Reading a nanobody interface on septicolysin

A leucine on a loop of septicolysin, a protein from a Terrabacteria-group organism, offers a binder two things: a greasy side chain to lean against and a backbone to hydrogen-bond with. Our binder is a 115-residue nanobody. All structures and outcomes here are computed, and no experiment supports them.

Target sequence: MSEMTFTSASAAKFIRRLEDEKARLLTSERENATYVLAQGEEELPPEYDYEQSFAQVDEIDRKVRQVRHALHAFNAVTLIPEEGITIDEALVLMAQLNNKLRRLDMLRSNQAKRRCESGLFHGNAVIEYEYANYDVKRAAEDYRALYERIAELQLRLDLVNQTERFSVEL

Starting nanobody: QVQLVESGGGLVQAGGSLRLSCAASGFTVSEFQNYWYRQAPGKEREWVAAISSVGGRTEYADSVKGRFTISRDNAKNTVYLQMNSLKPEDTAVYYCYVFVSKNYWGQGTQVTVSA

In silico complex, binder last:
């Protein structure tokens, strides 16, 4: 077993590479576990080692399990200095702020007052107006402020994900 | 064999100062984020200060901002907590902490601030 040092970003990349290798090994196994001969054809089996195939995949699975566990533990305790929250908390906050941004994007696109088209389909033509039940200009201002806040949080999170380290014994 | 050994605690009058030291071995302090925590009697352990690996960025709990300073000496592989303007509510066992392969804690050093 050897000790490897990761950042959050490099651990995620390492796991992805292991999972890709596992996928390649399983594809090779599916292709080579059986072979076909025509009647009278000389035997020419593809390369396949049943024991080695299982051992290789099991070793990948063990490494992924260990690195994922360590990464989760690291994310749960590691602070983003300028934010005073952990990486784990920041990931949840980012998702929440992006959801809030989508809400503000919808609200800022309304008009304060708009003539309704639906009144045009009634037998009695009645002019109706749709009003925003909030300050549309304020929603646009809040959108821009939140957009800048999200960008700032993302930069700080990226910096921590690329610089702070943890170790795993693999 | 990561080890953290705190020192520098003691009894001090309110308004006084102490500097805590955390001597580290088994890892290089500049490569990992380092922390100070404290635990008062009958309370849960609470975070006090952190110093990042790259750039030495620092952050503090609201209760100690402006009074405490975390620092490190890479040549001595040691993390410090300079505590100024101490208050009776700062009375606690102070621990240094690092995550390397897992959570590592020092044994703690007692700080007592008399009124």
């Amino acid at each position: 077993m050897s000790e490897m040092t990761f950042t959050s970003a490099s651990a995620a990349k390492f796991i992805r590479r292991l999972e890709d290798e596992k996928a390649r090994l399983l594809t090779s196994e599916r292709e080579n576990a059986t072979y076909v001969l025509a009647q009278g054809e000389e035997e020419l089996p593809p390369e396949y080692d049943y024991e080695q195939s299982f051992a290789q995949v099991d070793e990948i699975d063990r490494k992924v399990r260990q690195v994922r566990h360590a990464l989760h533990a690291f994310n749960a305790v590691t602070l983003i200095p300028e934010e005073g929250i952990t990486i784990d908390e920041a990931l949840v906050l980012m998702a929440q702020l992006n959801n809030k941004l989508r809400r503000l994007d919808m609200l800022r696109s309304n008009q304060a007052k708009r003539r309704c088209e639906s009144g045009l389909f009634h037998g009695n033509a009645v002019i109706e107006y749709e009003y925003a039940n909030y300050d549309v200009k304020r929603a646009a201002e809040d959108y821009r402020a939140l957009y800048e806040r999200i960008a700032e949080l993302q930069l700080r999170l990226d910096l921590v994900n690329q610089t702070e380290r943890f170790s795993v014994e693999l | 064999q990561v080890q953290l050994v705190e020192s520098g605690g003691g009894l001090v009058q309110a308004g006084g100062s102490l500097r805590l030291s955390c001597a580290a071995s088994g890892f290089t302090v500049s490569e990992f984020q380092n922390y100070w925590y404290r635990q008062a009697p009958g309370k849960e352990r609470e975070w006090v200060a952190a110093i990042s690996s790259v750039g030495g960025r620092t952050e503090y709990a609201d209760s100690v901002k402006g009074r405490f300073t975390i620092s490190r000496d890479n040549a001595k592989n040691t993390v410090y907590l300079q505590m100024n303007s101490l208050k009776p509510e700062d009375t606690a066992v102070y621990y240094c902490y690092v995550f390397v392969s897992k959570n590592y804690w020092g044994q703690g050093t007692q700080v007592t601030v008399s009124a």

Numbering is sequential along each chain, without an antibody scheme. The target's leucine is Leu79, in a loop running from Thr78 to Pro81. The site also includes helical Ala73, Phe74, Val77 and Thr163, and a stretch from Glu164 to Ser167 that passes from loop into strand. Each variant is compared with the working design, the best so far, which is initially the starting nanobody.

1. Q33F edits CDR1, where Gln33 hydrogen-bonds to the backbone of the target's Leu79. Predicted affinity is about the same, so Gln33 stays. Phe33 lies against the target's Thr78, Leu79, Pro81 and Glu164, and this packing may offset the lost bond.

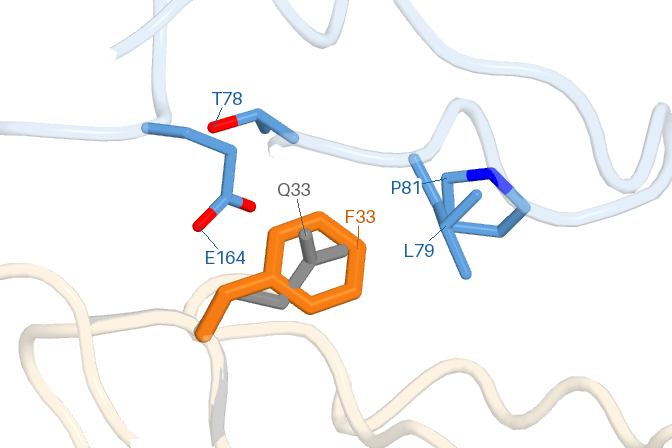
Q33F near Thr78, Leu79, Pro81 and Glu164, with the old side chain gray, the new one orange and target residues blue. The close-ups each come from a single predicted structure, whose polar contacts are dashed; only those that persist from model to model count as bonds in the text.

2. F99P replaces a CDR3 ring that rests on the target's Ala73, Phe74, Val77 and Phe166. The variant is a far poorer predicted binder, and its placement is uncertain. Proline probably covers too little of this hydrophobic patch and may also distort the loop.

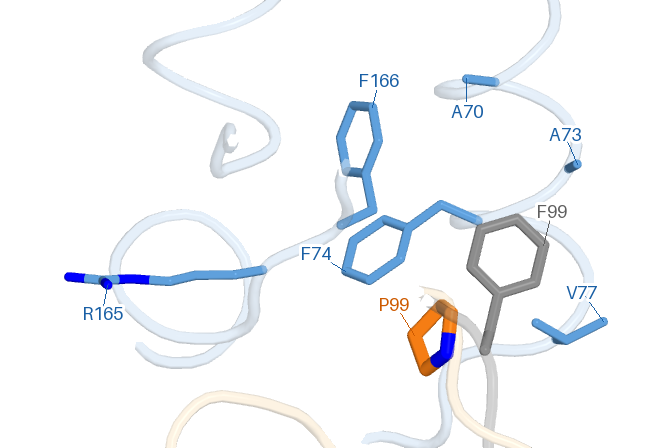
Position 99 in F99P, facing the target's Ala73, Phe74, Val77 and Phe166.

3. A50S adds a hydroxyl to a CDR2 residue that only grazes the target's Leu79. The ranking hardly moves, and Ala50 remains. Ser50 makes no consistent contact. Several contacts elsewhere shift, including loss of the binder's Tyr35 bond to Val77, with no net effect.

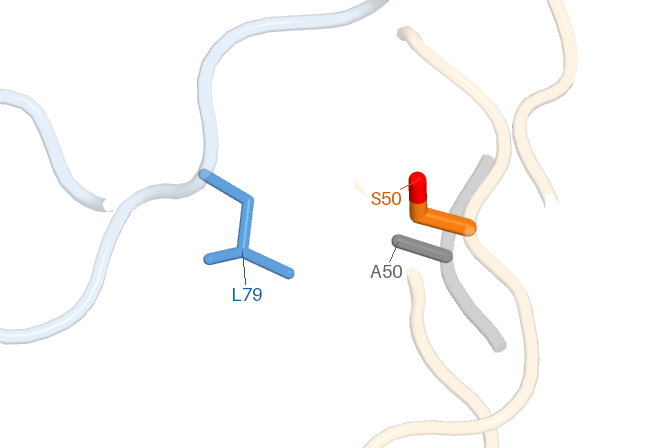
A50S beside the target's Leu79.

4. Q33H puts imidazole in place of the amide that bonds to the target's Leu79 backbone. It ranks far worse. No reliable bound arrangement emerges, so the cause is unclear; ring shape alone seems insufficient, since phenylalanine is tolerated.

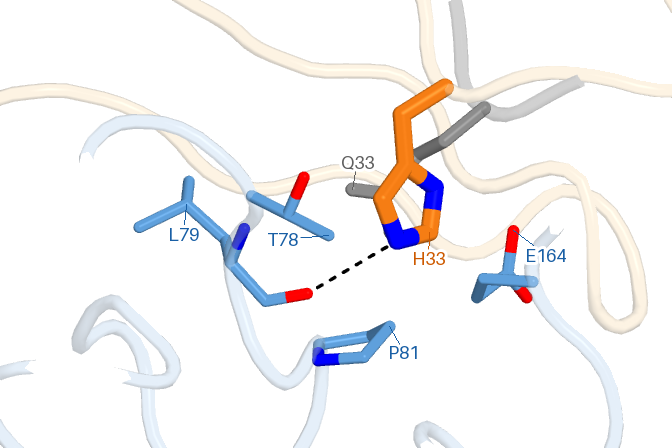
Q33H among the target's Thr78, Leu79, Pro81 and Glu164.

5. E59M changes a CDR2 glutamate lying against the target's Pro81 and Gly84. Predicted affinity increases greatly, and this becomes the working design. Met59 contacts Leu79 and Pro81. A flexible, nonpolar chain probably suits them better, and it removes an acid from the neighborhood of the target's Glu82.

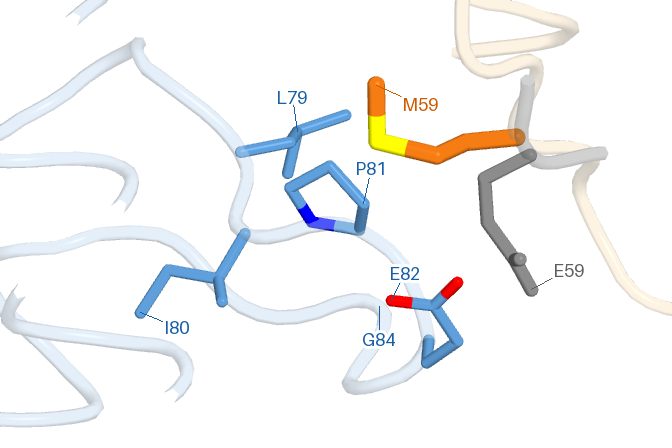
E59M along the target's Leu79, Pro81, Glu82 and Gly84.

6. F32R swaps out a CDR1 ring that leans on the target's Arg165 and Phe166. The edit is expected to help and is carried forward. Arg32 still lies along Arg165, but now hydrogen-bonds to its backbone and to Ser167. These bonds likely outweigh any cost of bringing two arginines together.

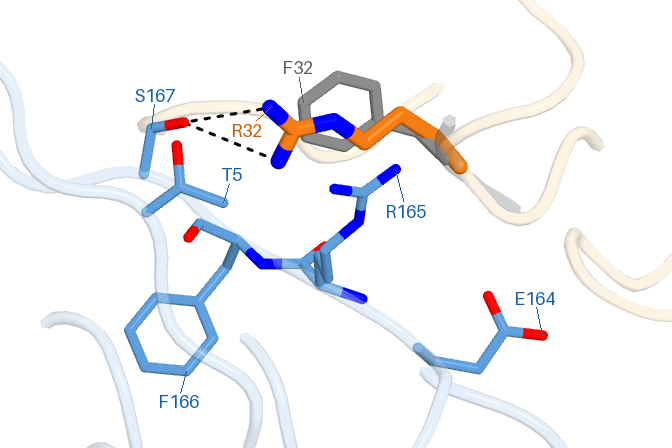
F32R with the target's Arg165, Phe166 and Ser167.

7. S53Q lengthens a CDR2 serine that bonds to the target's Glu164 through both backbone and side chain. This variant is inferior by the score. Gln53 keeps the backbone bond and touches Arg165, but the side-chain bond disappears, as does a backbone bond from the binder's Gln33 to Glu164. The short hydroxyl seems to fit this spacing better.

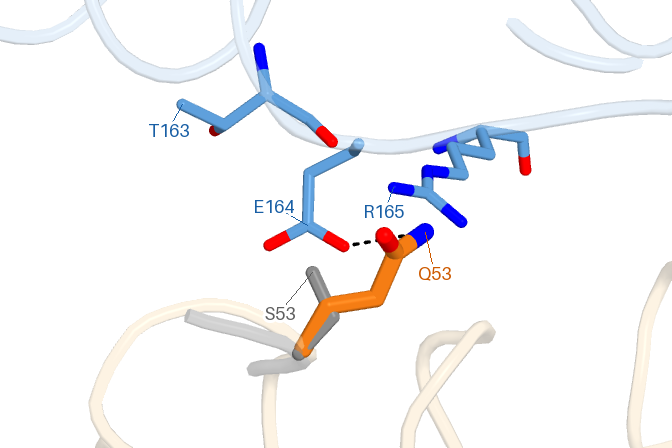
S53Q next to the target's Thr163, Glu164 and Arg165.

8. S101R alters a CDR3 serine that touches the target's Ser167. Predicted affinity is essentially unchanged, and serine stays. Arg101 forms a salt bridge with Glu3 and contacts Ser167 and Glu169. The ion pair may merely repay the cost of shedding water and ordering a long chain.

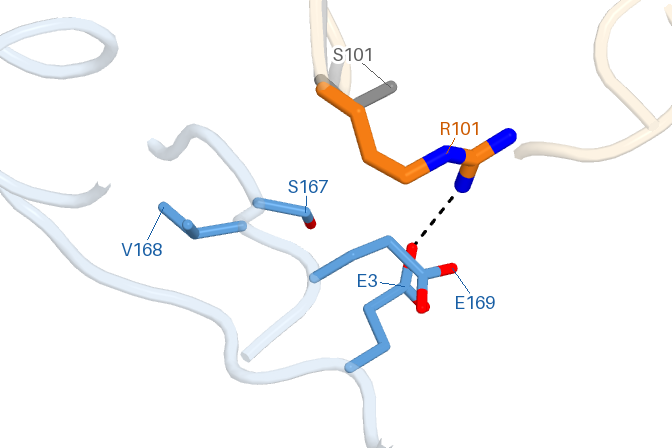
S101R near the target's Glu3, Ser167 and Glu169.

9. Q33R replaces the glutamine that now touches the target's Leu79, bonds to its backbone, and uses its own backbone to bond with Glu164. The variant ranks far worse. Arg33 keeps the Leu79 bond and forms a salt bridge with Glu164, yet the binder loses Tyr35's bond to Val77, Ser53's backbone bond to Glu164 and Arg57's contact with Pro81. Accommodating arginine apparently unsettles its neighbors.

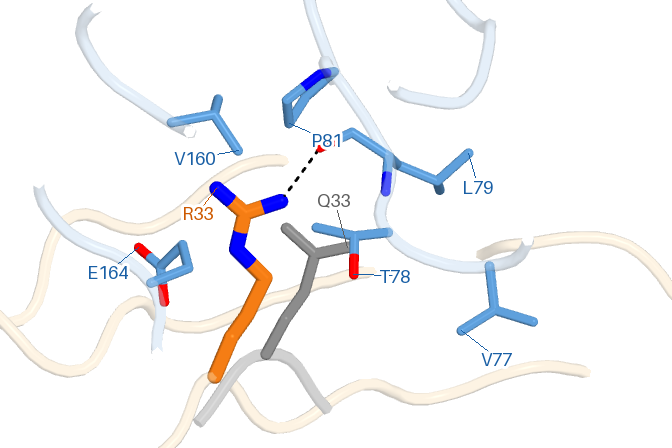
Q33R amid the target's Val77, Leu79, Pro81 and Glu164.

10. F99Y adds a hydroxyl to the ring covering the target's Ala73, Phe74, Val77 and Phe166. The two designs rank about equally, so Phe99 remains. Tyr99 covers the same residues, suggesting that the aromatic ring is what counts.

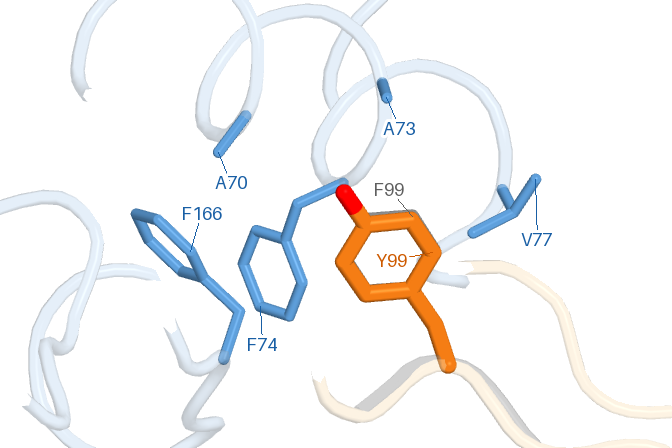
F99Y at the target's Ala73, Phe74, Val77 and Phe166.

11. V54L enlarges a CDR2 residue resting on the target's Thr163. It is expected neither to help nor to hurt, and valine stays. Leu54 also reaches Leu159, but that extra helical surface seems to offer little.

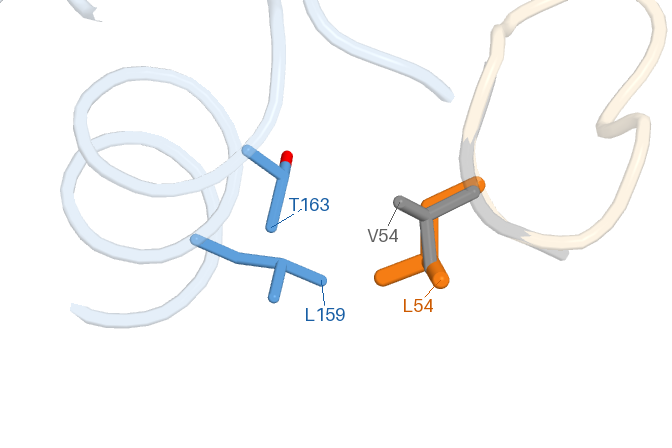
V54L beside the target's Leu159 and Thr163.

12. Y35K replaces a CDR1 tyrosine that bonds to the target's Val77 backbone and leans on Leu79. The result is a better predicted binder and becomes the working design. Lys35 makes both contacts, while the binder's Gln33 now touches Thr78. The slimmer chain may let the surfaces settle together, though the contacts alone do not explain the gain.

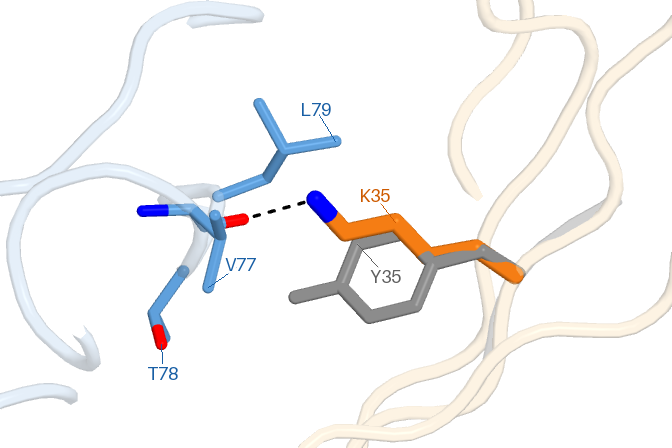
Y35K by the target's Val77, Thr78 and Leu79.

13. S101T adds a methyl group to a serine now only brushing the target's Ser167. Predicted affinity holds level, and the edit is not kept. Thr101 sits against Ser167, but as with arginine, added contact here seems to matter little.

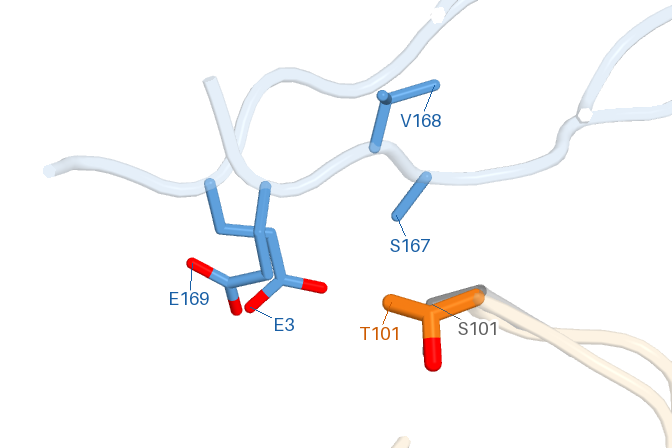
S101T near the target's Glu3, Ser167 and Glu169.

14. Q33H returns, now with Arg32, Lys35 and Met59 present and Gln33 contacting the target's Thr78, Leu79 and Glu164. Predicted affinity decreases sharply. Again the binder cannot be placed reliably, so histidine fares badly in both settings, for reasons the contacts cannot show.

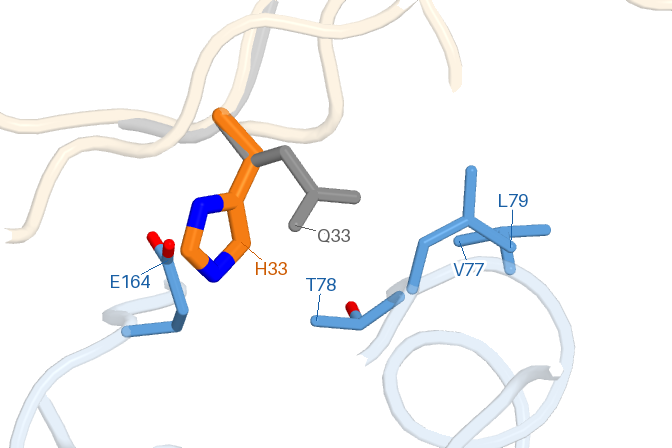
Q33H laid onto the working design's pose, near the target's Val77, Thr78, Leu79 and Glu164.

15. S52Y installs a large ring at a CDR2 position that scarcely reaches the target's Pro81 and Glu164. The edit is expected to hurt. Tyr52 presses on both, and the binder's Met59 gains contact with Gly84, but its Arg57 leaves Pro81. The ring may crowd its neighbors.

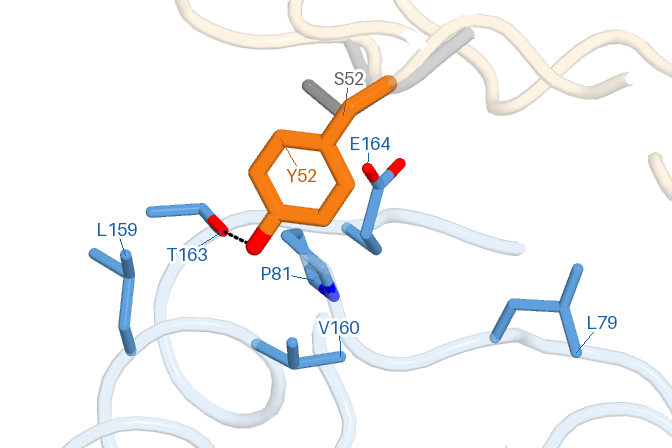
S52Y with the target's Leu79, Pro81, Thr163 and Glu164.

16. S53P replaces the serine that bonds twice to the target's Glu164. It ranks worse. Pro53 touches Glu164 but has neither a hydroxyl nor a backbone NH to donate. The binder's Gln33 also loses its backbone bond to Glu164, and a new bond from Ser52 apparently cannot compensate.

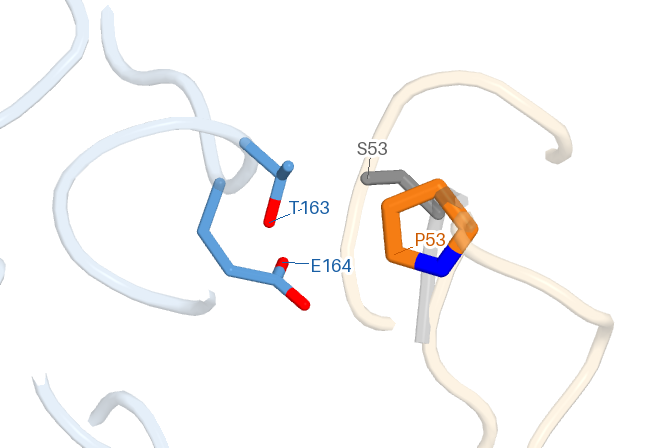
S53P beside the target's Thr163 and Glu164.

17. M59Y exchanges the methionine lying on the target's Leu79 and Pro81 for an aromatic residue. Predicted affinity decreases, so methionine stays. Tyr59 touches Leu79, Ile80 and Pro81 and bonds to the Leu79 backbone. These added contacts do not explain the decline; perhaps a rigid ring conforms less well to the loop.

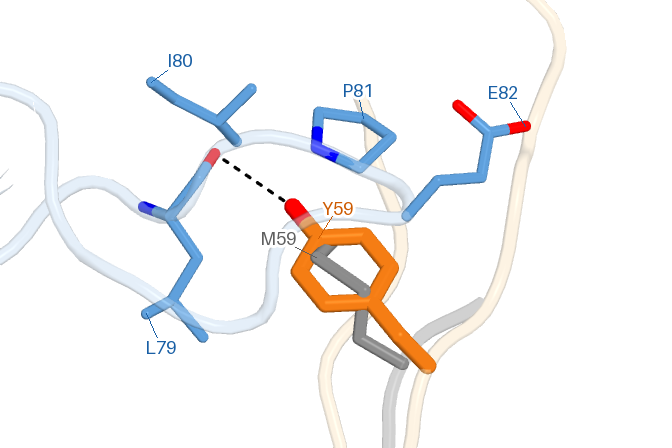
M59Y along the target's Leu79, Ile80 and Pro81.

The best design overall carries F32R/Y35K/E59M. It ranks far better than the start, and its interface is predicted with confidence.

Final nanobody: QVQLVESGGGLVQAGGSLRLSCAASGFTVSERQNKWYRQAPGKEREWVAAISSVGGRTMYADSVKGRFTISRDNAKNTVYLQMNSLKPEDTAVYYCYVFVSKNYWGQGTQVTVSA

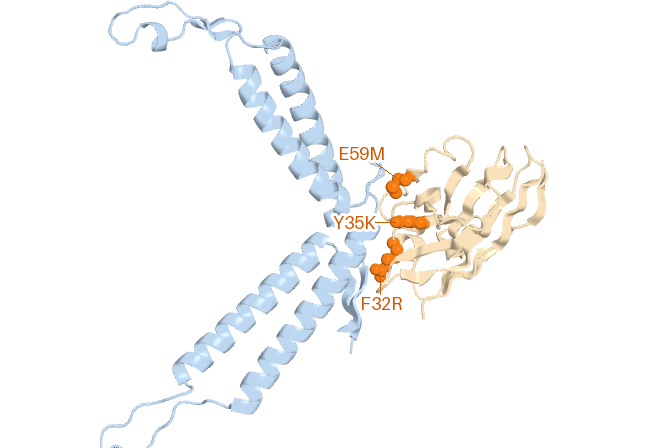
The whole final complex, with the target pale blue, the binder pale orange and side chains that differ from the start as orange spheres.

The predictions favor a binder that surrounds the target's Leu79 and Pro81 with nonpolar surface while bonding to the nearby backbone. Flexible, uncharged Met59 supplies packing alongside framework Trp47, and Lys35 and Gln33 bond to the backbones of Val77 and Leu79. The patch formed by the target's Ala73, Phe74, Val77 and Phe166 calls for an aromatic ring at binder position 99, either phenylalanine or tyrosine.

The target's Glu164 to Ser167 stretch favors well-placed hydrogen bonds: a short serine at binder position 53 for Glu164, arginine at 32 for the Arg165 backbone and Ser167, and the Val100 backbone paired with Ser167. Binder positions 50, 54 and 101 tolerate the edits tried without predicted benefit.

In the binder, the predictions argue against histidine or arginine at 33, proline at 53 or 99, glutamine at 53, tyrosine at 52, and glutamate or tyrosine at 59. They give no reason to add bulk or a salt bridge for its own sake, especially where it disturbs existing hydrogen bonds.